An antibody Fv against an archaeal zinc ribbon

A proline lodged in a Cys-Pro-Lys-Cys motif was the most distinctive residue of the site studied here. It belongs to a TFIIB-type zinc ribbon-containing protein from an Altiarchaeales archaeon, of which the sequence below may be one domain. All structures were modelled, and every effect on binding was a computational judgment of the modelled interface, with nothing measured.

Target: MTKEKSFQFCPKCLSKDVSNDPSLESIAGGQLFNKHKCNKCGYSALLFPEMTEEEYEKLKEKIGEK

Starting Fv: VH: EVQLVESGGGLIQPGGSLRLSCAASGLTFSSNSFSWVRQAPGKGLEWVSVLHSSGIISYAGSVKGRFTISRDNSKNTLYLQMNSLRAEDTAVYYCARENNYFPMDVWGQGTTVTVSS VL: DIQMTQSPSSLSASVGDRVTITCRASQSIGFTLNWYQQKPGKAPKLLIYAAVLLKSGVPSRFSGSGSGTDFTLTISSLQPEDFATYYCQQFHSDGEYTFGPGTKVDIK

Backbone model:
């Protein structure tokens, strides 16, 4: 079975340009984690969505259907 | 085929403790995220807790400090330790797998917890 | 905290009807919303994820639309097996999740 690897992307602007932000801290489960940051729009959160390329392209297509 | 089977439900008095188990098969347990979701009789769905594959854990405010989610990767089993149980914890408890971090795409059939004097 | 509402709380419709169910978030959640179907006595079943993506194996009469705060689940031609309660679900920032209160669909 052939499967693409999933990748993270920004839930606000759909940019794939996401990095860890080592200057941020989080409060999940009493442990400290670096947040993810969208380098295009600045959105920051502990967790970003992941999709395969196939799923991501379907999402972009559906959003553009207007 | 991915399957989840909950167990450990039962009748318990207020203030008591109970541990629920969710046995998983057909997946690589450590690379998946899992949630507990409950449903009181005649009521809607209420998220309880998530354990992400990254190790990030979150709890609903109503259970924080009383419930602990954990896993045993060698047994492909998710746990929910429930302490200081209250009548409002009475529900069917489901475990669910999150595919690609997002949707709960596989659910167990649930195990019933009844907290009553 | 993000609160989720659904409208209507219940409805009755005939086979073949187009049914729409709405879900609103108290603040913008982008597209991070899922729809589930639950039949009496059964576990929920995923229908739609990421607001608009149909889960594999789900009939094409189901569709999702919306983003931000307002979302819609549509059943284009209601079938007898669609008698169920439908829940939207989002995750809070940083891994907290919230379900809507549900919409019960009865067949006339």

Numbering is sequential along each chain and follows no antibody convention. Antibody residues are labeled heavy or light, and all others belong to the target. At the outset, the heavy chain met Phe33, Leu47 and Pro49, while the light chain reached Lys12, Leu14, Lys35, Leu46 and the helix carrying Glu55 to Lys62. Each step was made on the reference, meaning the best design so far, and compared with it.

The first swap was light F31I in CDR-L1, where the phenylalanine had rested on Leu14. It was favored by the calculation and became the reference. The isoleucine lay against Pro11 and Ile63 and formed a backbone-to-backbone hydrogen bond with Pro11, while light Ser28 lost its backbone hydrogen bond to Lys12. A compact, branched side chain probably fitted this nonpolar patch better than a broad ring.

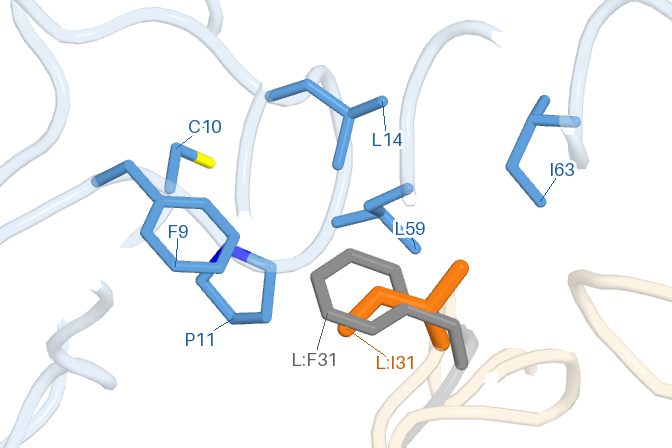
Light F31I near Pro11, Leu14 and Ile63, with the old side chain gray, the new one orange and target residues blue. Only one of the repeated predictions is pictured each time, with dashes for its possible hydrogen bonds; only those that persist from model to model count as bonds in the text.

Heavy Y101F removed the hydroxyl from a CDR-H3 tyrosine that, in the new reference, leaned on Glu50. The predicted effect was neutral, and the tyrosine stayed. The phenylalanine met Phe9 and Pro49, and light His92 lost a hydrogen bond to Tyr43. The hydroxyl apparently contributed little.

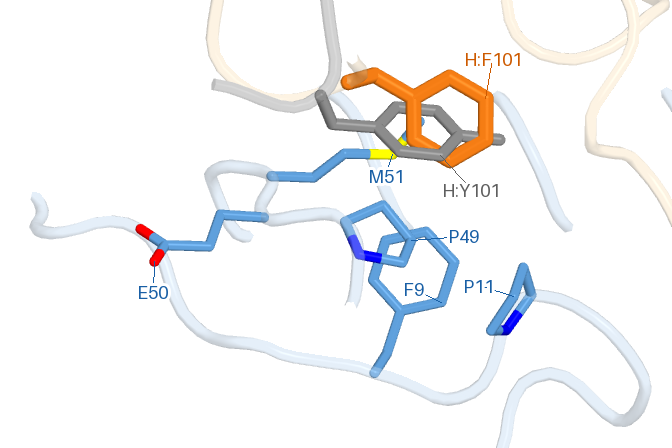
Heavy Y101F with Phe9, Pro49 and Glu50.

In CDR-L2, light V52T altered a valine that touched Lys62 and Ile63 on the helix. This was computed to be unfavorable and was dropped. Threonine kept only the Lys62 contact, and the bond from light His92 to Tyr43 again disappeared. Threonine is shaped much like valine but has a hydroxyl in place of a methyl, so the likely cost was added polarity against the hydrocarbon parts of the helix.

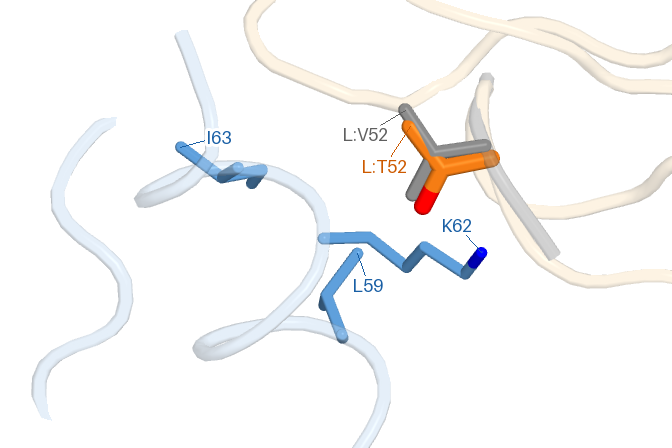
Light V52T beside Leu59, Lys62 and Ile63.

Heavy Y101G took away the whole side chain that lay against Glu50. The design ranked level with the reference, which was retained. Glycine made no lasting contact, but neighboring heavy Phe102 now reached Met51. Either the tyrosine had been dispensable or its neighbor made up for it.

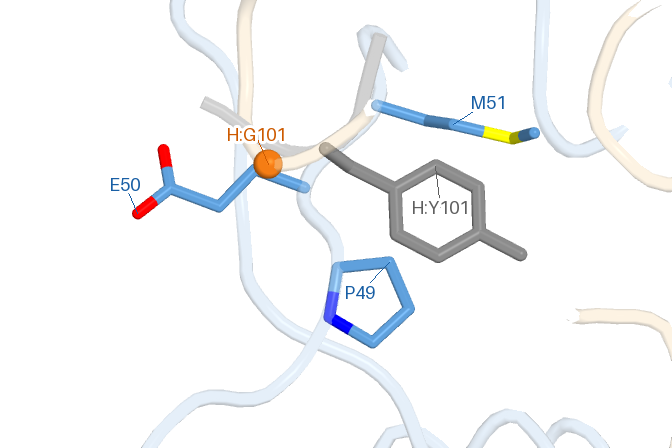
Heavy Y101G near Pro49, Glu50 and Met51.

Light G30L added a side chain in CDR-L1, where glycine had only brushed Pro11 and Lys12. The swap was predicted to be harmless, without being helpful, and was not kept. Leucine settled on Pro11, Lys12 and Tyr43. However, light Ile31 lost its backbone bond to Pro11, light Thr32 left Pro11 and light Val52 left Ile63, so gains and losses may have cancelled.

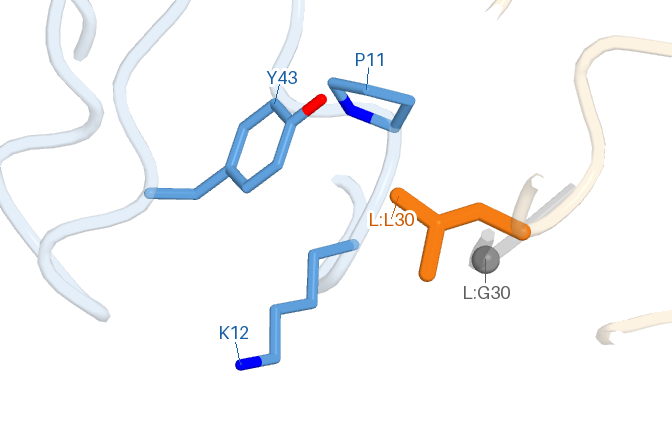
Light G30L with Pro11, Lys12 and Tyr43.

Light H92K replaced a CDR-L3 histidine that lay against Tyr43 and hydrogen-bonded to it through both backbone and side chain. The calculation showed no preference, leaving the reference unchanged. Lysine merely grazed Tyr43, which suggested that the histidine's bonds were worth less than they appeared.

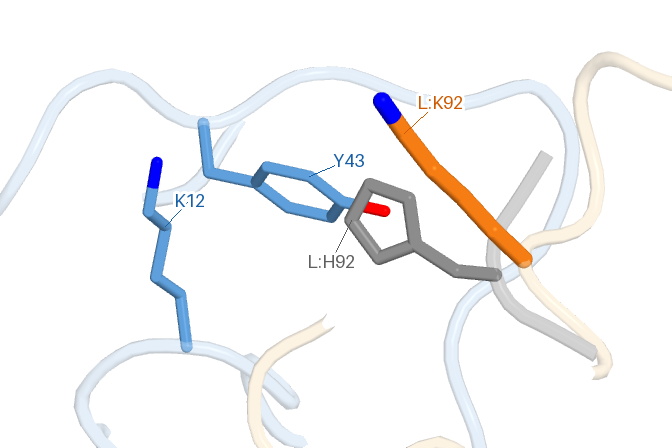
Light H92K beside Lys12 and Tyr43.

Heavy Y101N put a small amide in place of the ring next to Glu50. Its predicted effect was negligible, and it was set aside. Asparagine made only glancing contact with Leu47, Phe48 and Glu50. In this reference, the position seemed indifferent to both size and polarity.

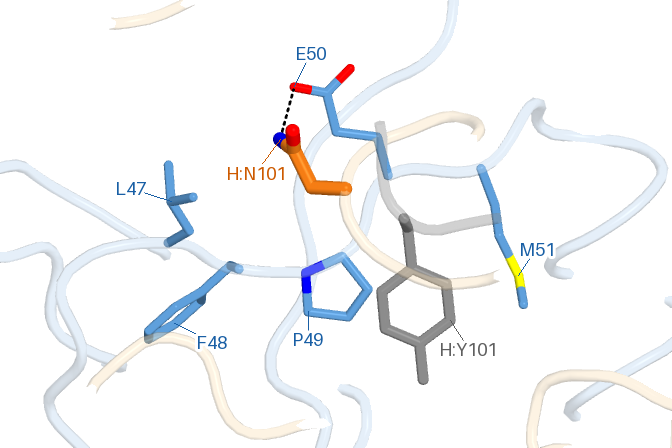
Heavy Y101N near Leu47, Phe48 and Glu50.

Light G95L changed a CDR-L3 glycine that had no persistent contact with the target. The result ranked neither higher nor lower, and glycine remained. The leucine reached Leu47, a chemically suitable partner, but heavy His52 and heavy Ile56 were already there and may have left little surface to bury.

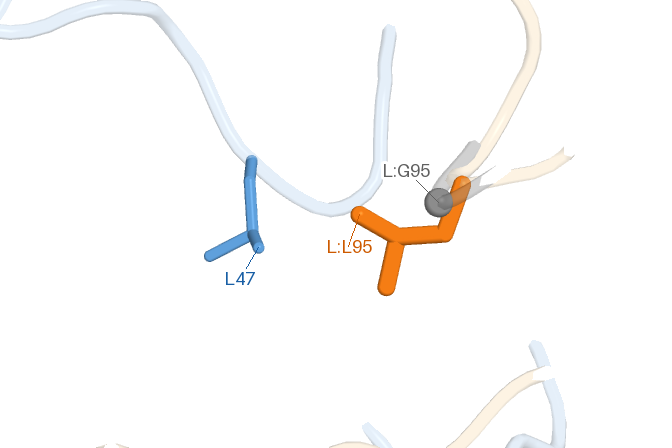
Light G95L next to Leu47.

Heavy N100R brought a positive charge to a CDR-H3 position that had skimmed Glu50. It was computed to be neutral and was not adopted. Arginine lay along Glu50 and formed a salt bridge with Glu55. The charges were complementary, but surface ion pairs often repay little more than the cost of displacing water and ordering a long side chain.

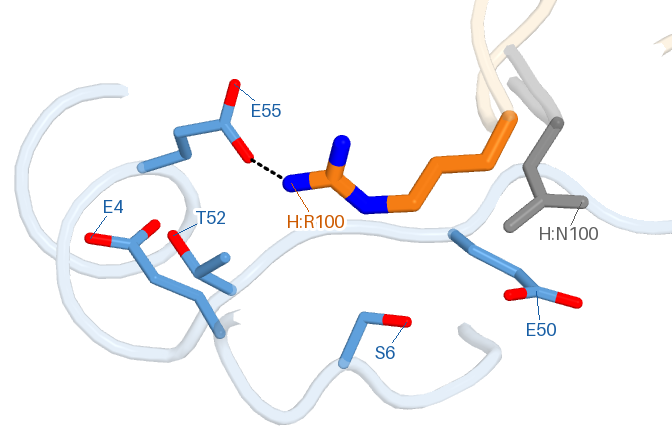
Heavy N100R with Glu50 and Glu55.

Light D94S removed a CDR-L3 aspartate that formed a salt bridge with Lys35, touched Ala45 and Leu46, and hydrogen-bonded to the Leu46 backbone. The calculation neither favored nor disfavored it, so the reference stood. Serine retained just a faint contact with Leu46. The aspartate's polar interactions evidently offered little net benefit, perhaps because water could satisfy the same groups.

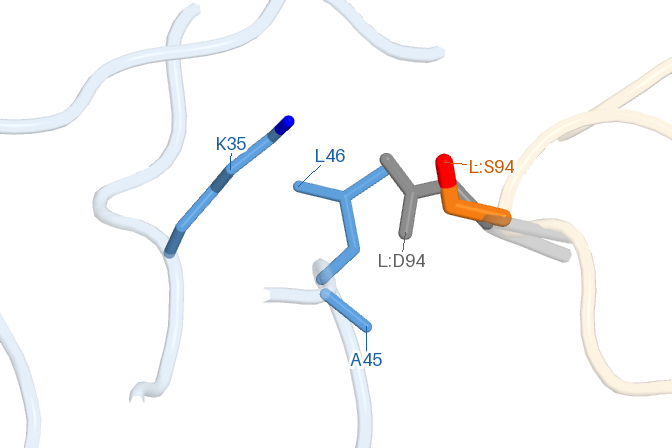
Light D94S near Lys35, Ala45 and Leu46.

The next step combined heavy Y101A, heavy F102I and light T32I. The tyrosine had rested on Glu50, the phenylalanine had grazed it, and the CDR-L1 threonine had touched Pro11. Together the swaps ranked lower and were discarded. Heavy Ala101 only brushed Glu50, Met51 and Glu55, heavy Ile102 brushed Glu55, and light Ile32 met Pro11 and Pro49.

Elsewhere, light Ser28 regained its bond to Lys12, light Phe91 reached Leu47, and light Ser93 made a backbone bond with Leu46. Light His92 lost its packing and a hydrogen bond with Tyr43, and light Asp94 left Ala45. Losing both CDR-H3 rings may have loosened the fit, but no single swap could be blamed.

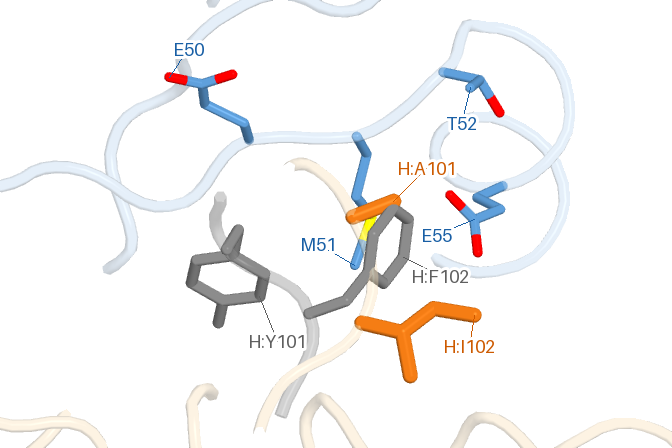
Heavy Y101A and heavy F102I near Glu50, Met51 and Glu55, with the old binder laid onto the new pose.

Light D94L placed a hydrophobic side chain where aspartate had engaged Lys35, Ala45 and Leu46. This was predicted to be harmless but brought no gain, and it was not carried forward. Leucine gave up those partners for Leu47. As with serine, the salt bridge appeared expendable.

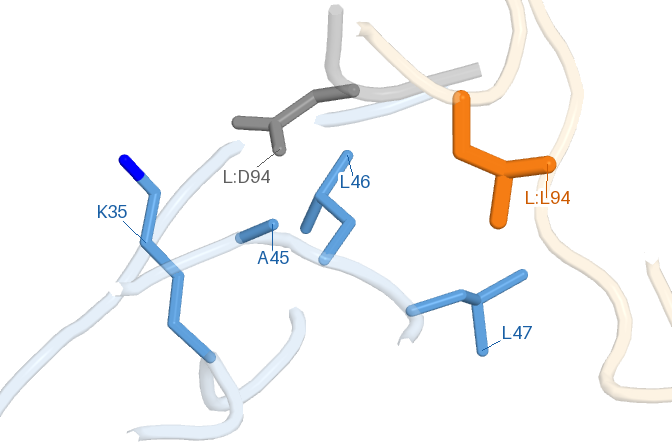
Light D94L with Lys35, Leu46 and Leu47.

Heavy F102L, light V52N and light D94H were then made together. The old residues had respectively skimmed Glu50, rested on Lys62 and Ile63, and engaged Lys35, Ala45 and Leu46. The predicted effect was strongly negative, and the set was rejected. The complex could not be modelled reliably, so there were no contacts to interpret. A polar residue at light 52 would be a cause consistent with the threonine result, though either other swap could have contributed.

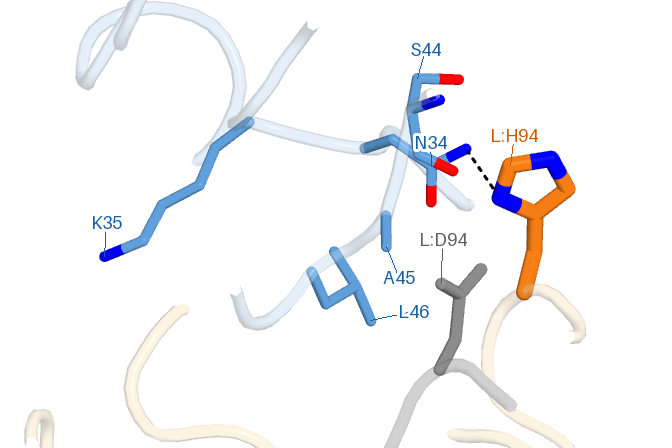
Light D94H near Lys35, Ala45 and Leu46.

Another combination joined heavy Y101F, heavy F102G and light G30Y. The tyrosine had lain against Glu50, with the phenylalanine just reaching it, and the glycine had grazed Pro11 and Lys12. The design ranked higher and became the reference with all three swaps. Heavy Phe101 now lay across Leu47, Phe48 and Pro49, heavy Gly102 made no sustained contact, and light Tyr30 covered Pro11, Lys12 and Tyr43. Light Tyr49, in the framework, gained packing against Glu55.

Heavy Y101F had been neutral alone, so glycine may have freed the ring to settle differently, or the new tyrosine may have supplied the gain. The step did not separate these possibilities. The backbone bond from light Ile31 to Pro11 and the contact of light Val52 with Ile63 were both lost, implying that neither was essential.

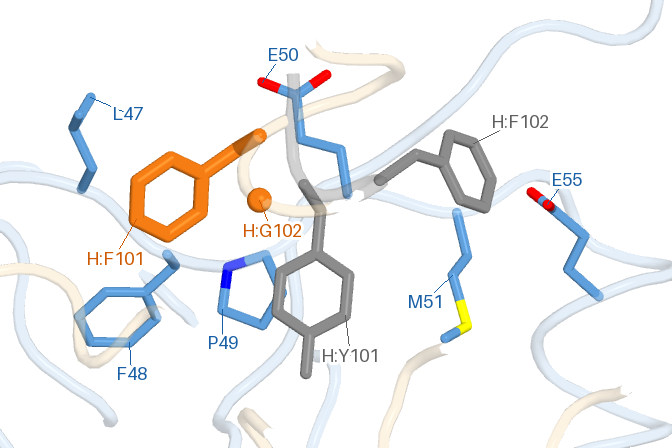
Heavy Y101F and heavy F102G with Leu47, Phe48, Pro49 and Glu50.

Heavy I56L reshaped a CDR-H2 residue in contact with Ala28, Phe33, Leu46 and Leu47. The computed effect was neutral, and isoleucine was kept. Leucine held Phe33 and Leu47, while light Ser93 lost a hydrogen bond to the Leu47 backbone. Covering that hydrophobic pair was probably enough, whatever the branching.

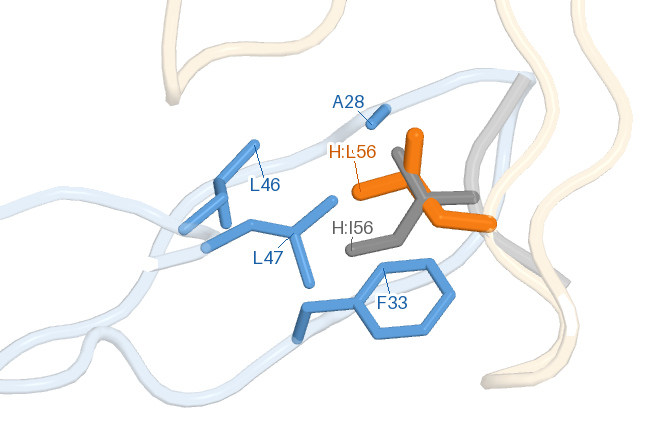
Heavy I56L among Ala28, Phe33, Leu46 and Leu47.

Heavy N100K replaced an asparagine that by now rested on Glu50. It ranked alongside the reference and did not displace it. Lysine touched Ser6 and Glu50 and formed a salt bridge with Glu55. Like arginine, it paired with the acid for no evident return, possibly for the same reasons.

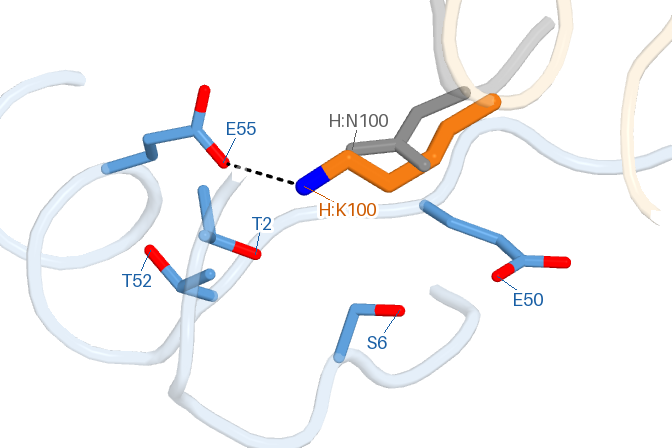
Heavy N100K near Ser6, Glu50 and Glu55.

Heavy I57F, light I31V and light S93N were introduced together. Heavy Ile57, in CDR-H2, had shared a backbone hydrogen bond with Gly29, and light Ile31 had touched Phe9 and Pro11. Light Ser93, in CDR-L3, had lain against Leu47 and hydrogen-bonded to its backbone and to Tyr43. The set was predicted to make no difference and was not kept.

Heavy Phe57 only grazed Ala28, light Val31 met Pro11 and Ile63, and light Asn93 had no stable partner. Heavy Ile56 also left Ala28, and light His92 lost its bond to Tyr43. The contacts did not explain why so much could be shed without a penalty.

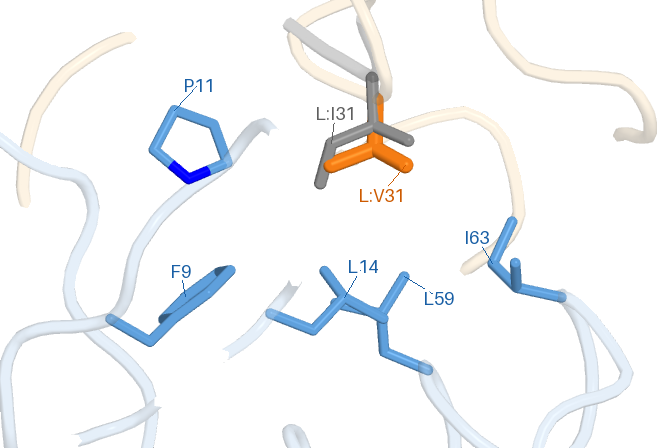
Light I31V near Phe9, Pro11 and Ile63.

The best design overall carried light F31I, light G30Y, heavy Y101F and heavy F102G. It was favored over the start by the calculation, and its modelled interface was moderately confident.

Final Fv: VH: EVQLVESGGGLIQPGGSLRLSCAASGLTFSSNSFSWVRQAPGKGLEWVSVLHSSGIISYAGSVKGRFTISRDNSKNTLYLQMNSLRAEDTAVYYCARENNFGPMDVWGQGTTVTVSS VL: DIQMTQSPSSLSASVGDRVTITCRASQSIYITLNWYQQKPGKAPKLLIYAAVLLKSGVPSRFSGSGSGTDFTLTISSLQPEDFATYYCQQFHSDGEYTFGPGTKVDIK

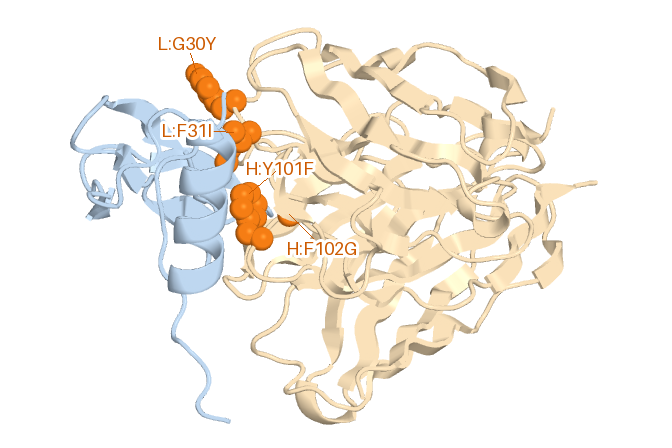
The whole final complex, with the target pale blue, the binder pale orange and side chains that differ from the start as orange spheres.

For this target, the predictions favor close nonpolar coverage of Pro11, the Leu47 to Pro49 loop and the helix. At Pro11 they favor a compact, branched residue at light 31, the only position where a lone swap was computed to help. They also favor tyrosine at light 30, phenylalanine at heavy 101 and glycine at heavy 102, but only as a set. Isoleucine or leucine suited heavy 56, over Phe33 and Leu47, and valine suited light 52, against Lys62. Heavy His52 on Leu47, light Tyr49 on Glu55 and light Leu53 on Met51, Lys58 and Leu59 persisted from start to finish but were never varied.

The predictions argue against a polar side chain at light 52 and, less firmly, against removing both CDR-H3 rings while enlarging light 32. They gave little weight to salt bridges with Lys35 or Glu55, or to hydrogen bonds with Tyr43, so they favor spending effort on nonpolar fit before adding charge.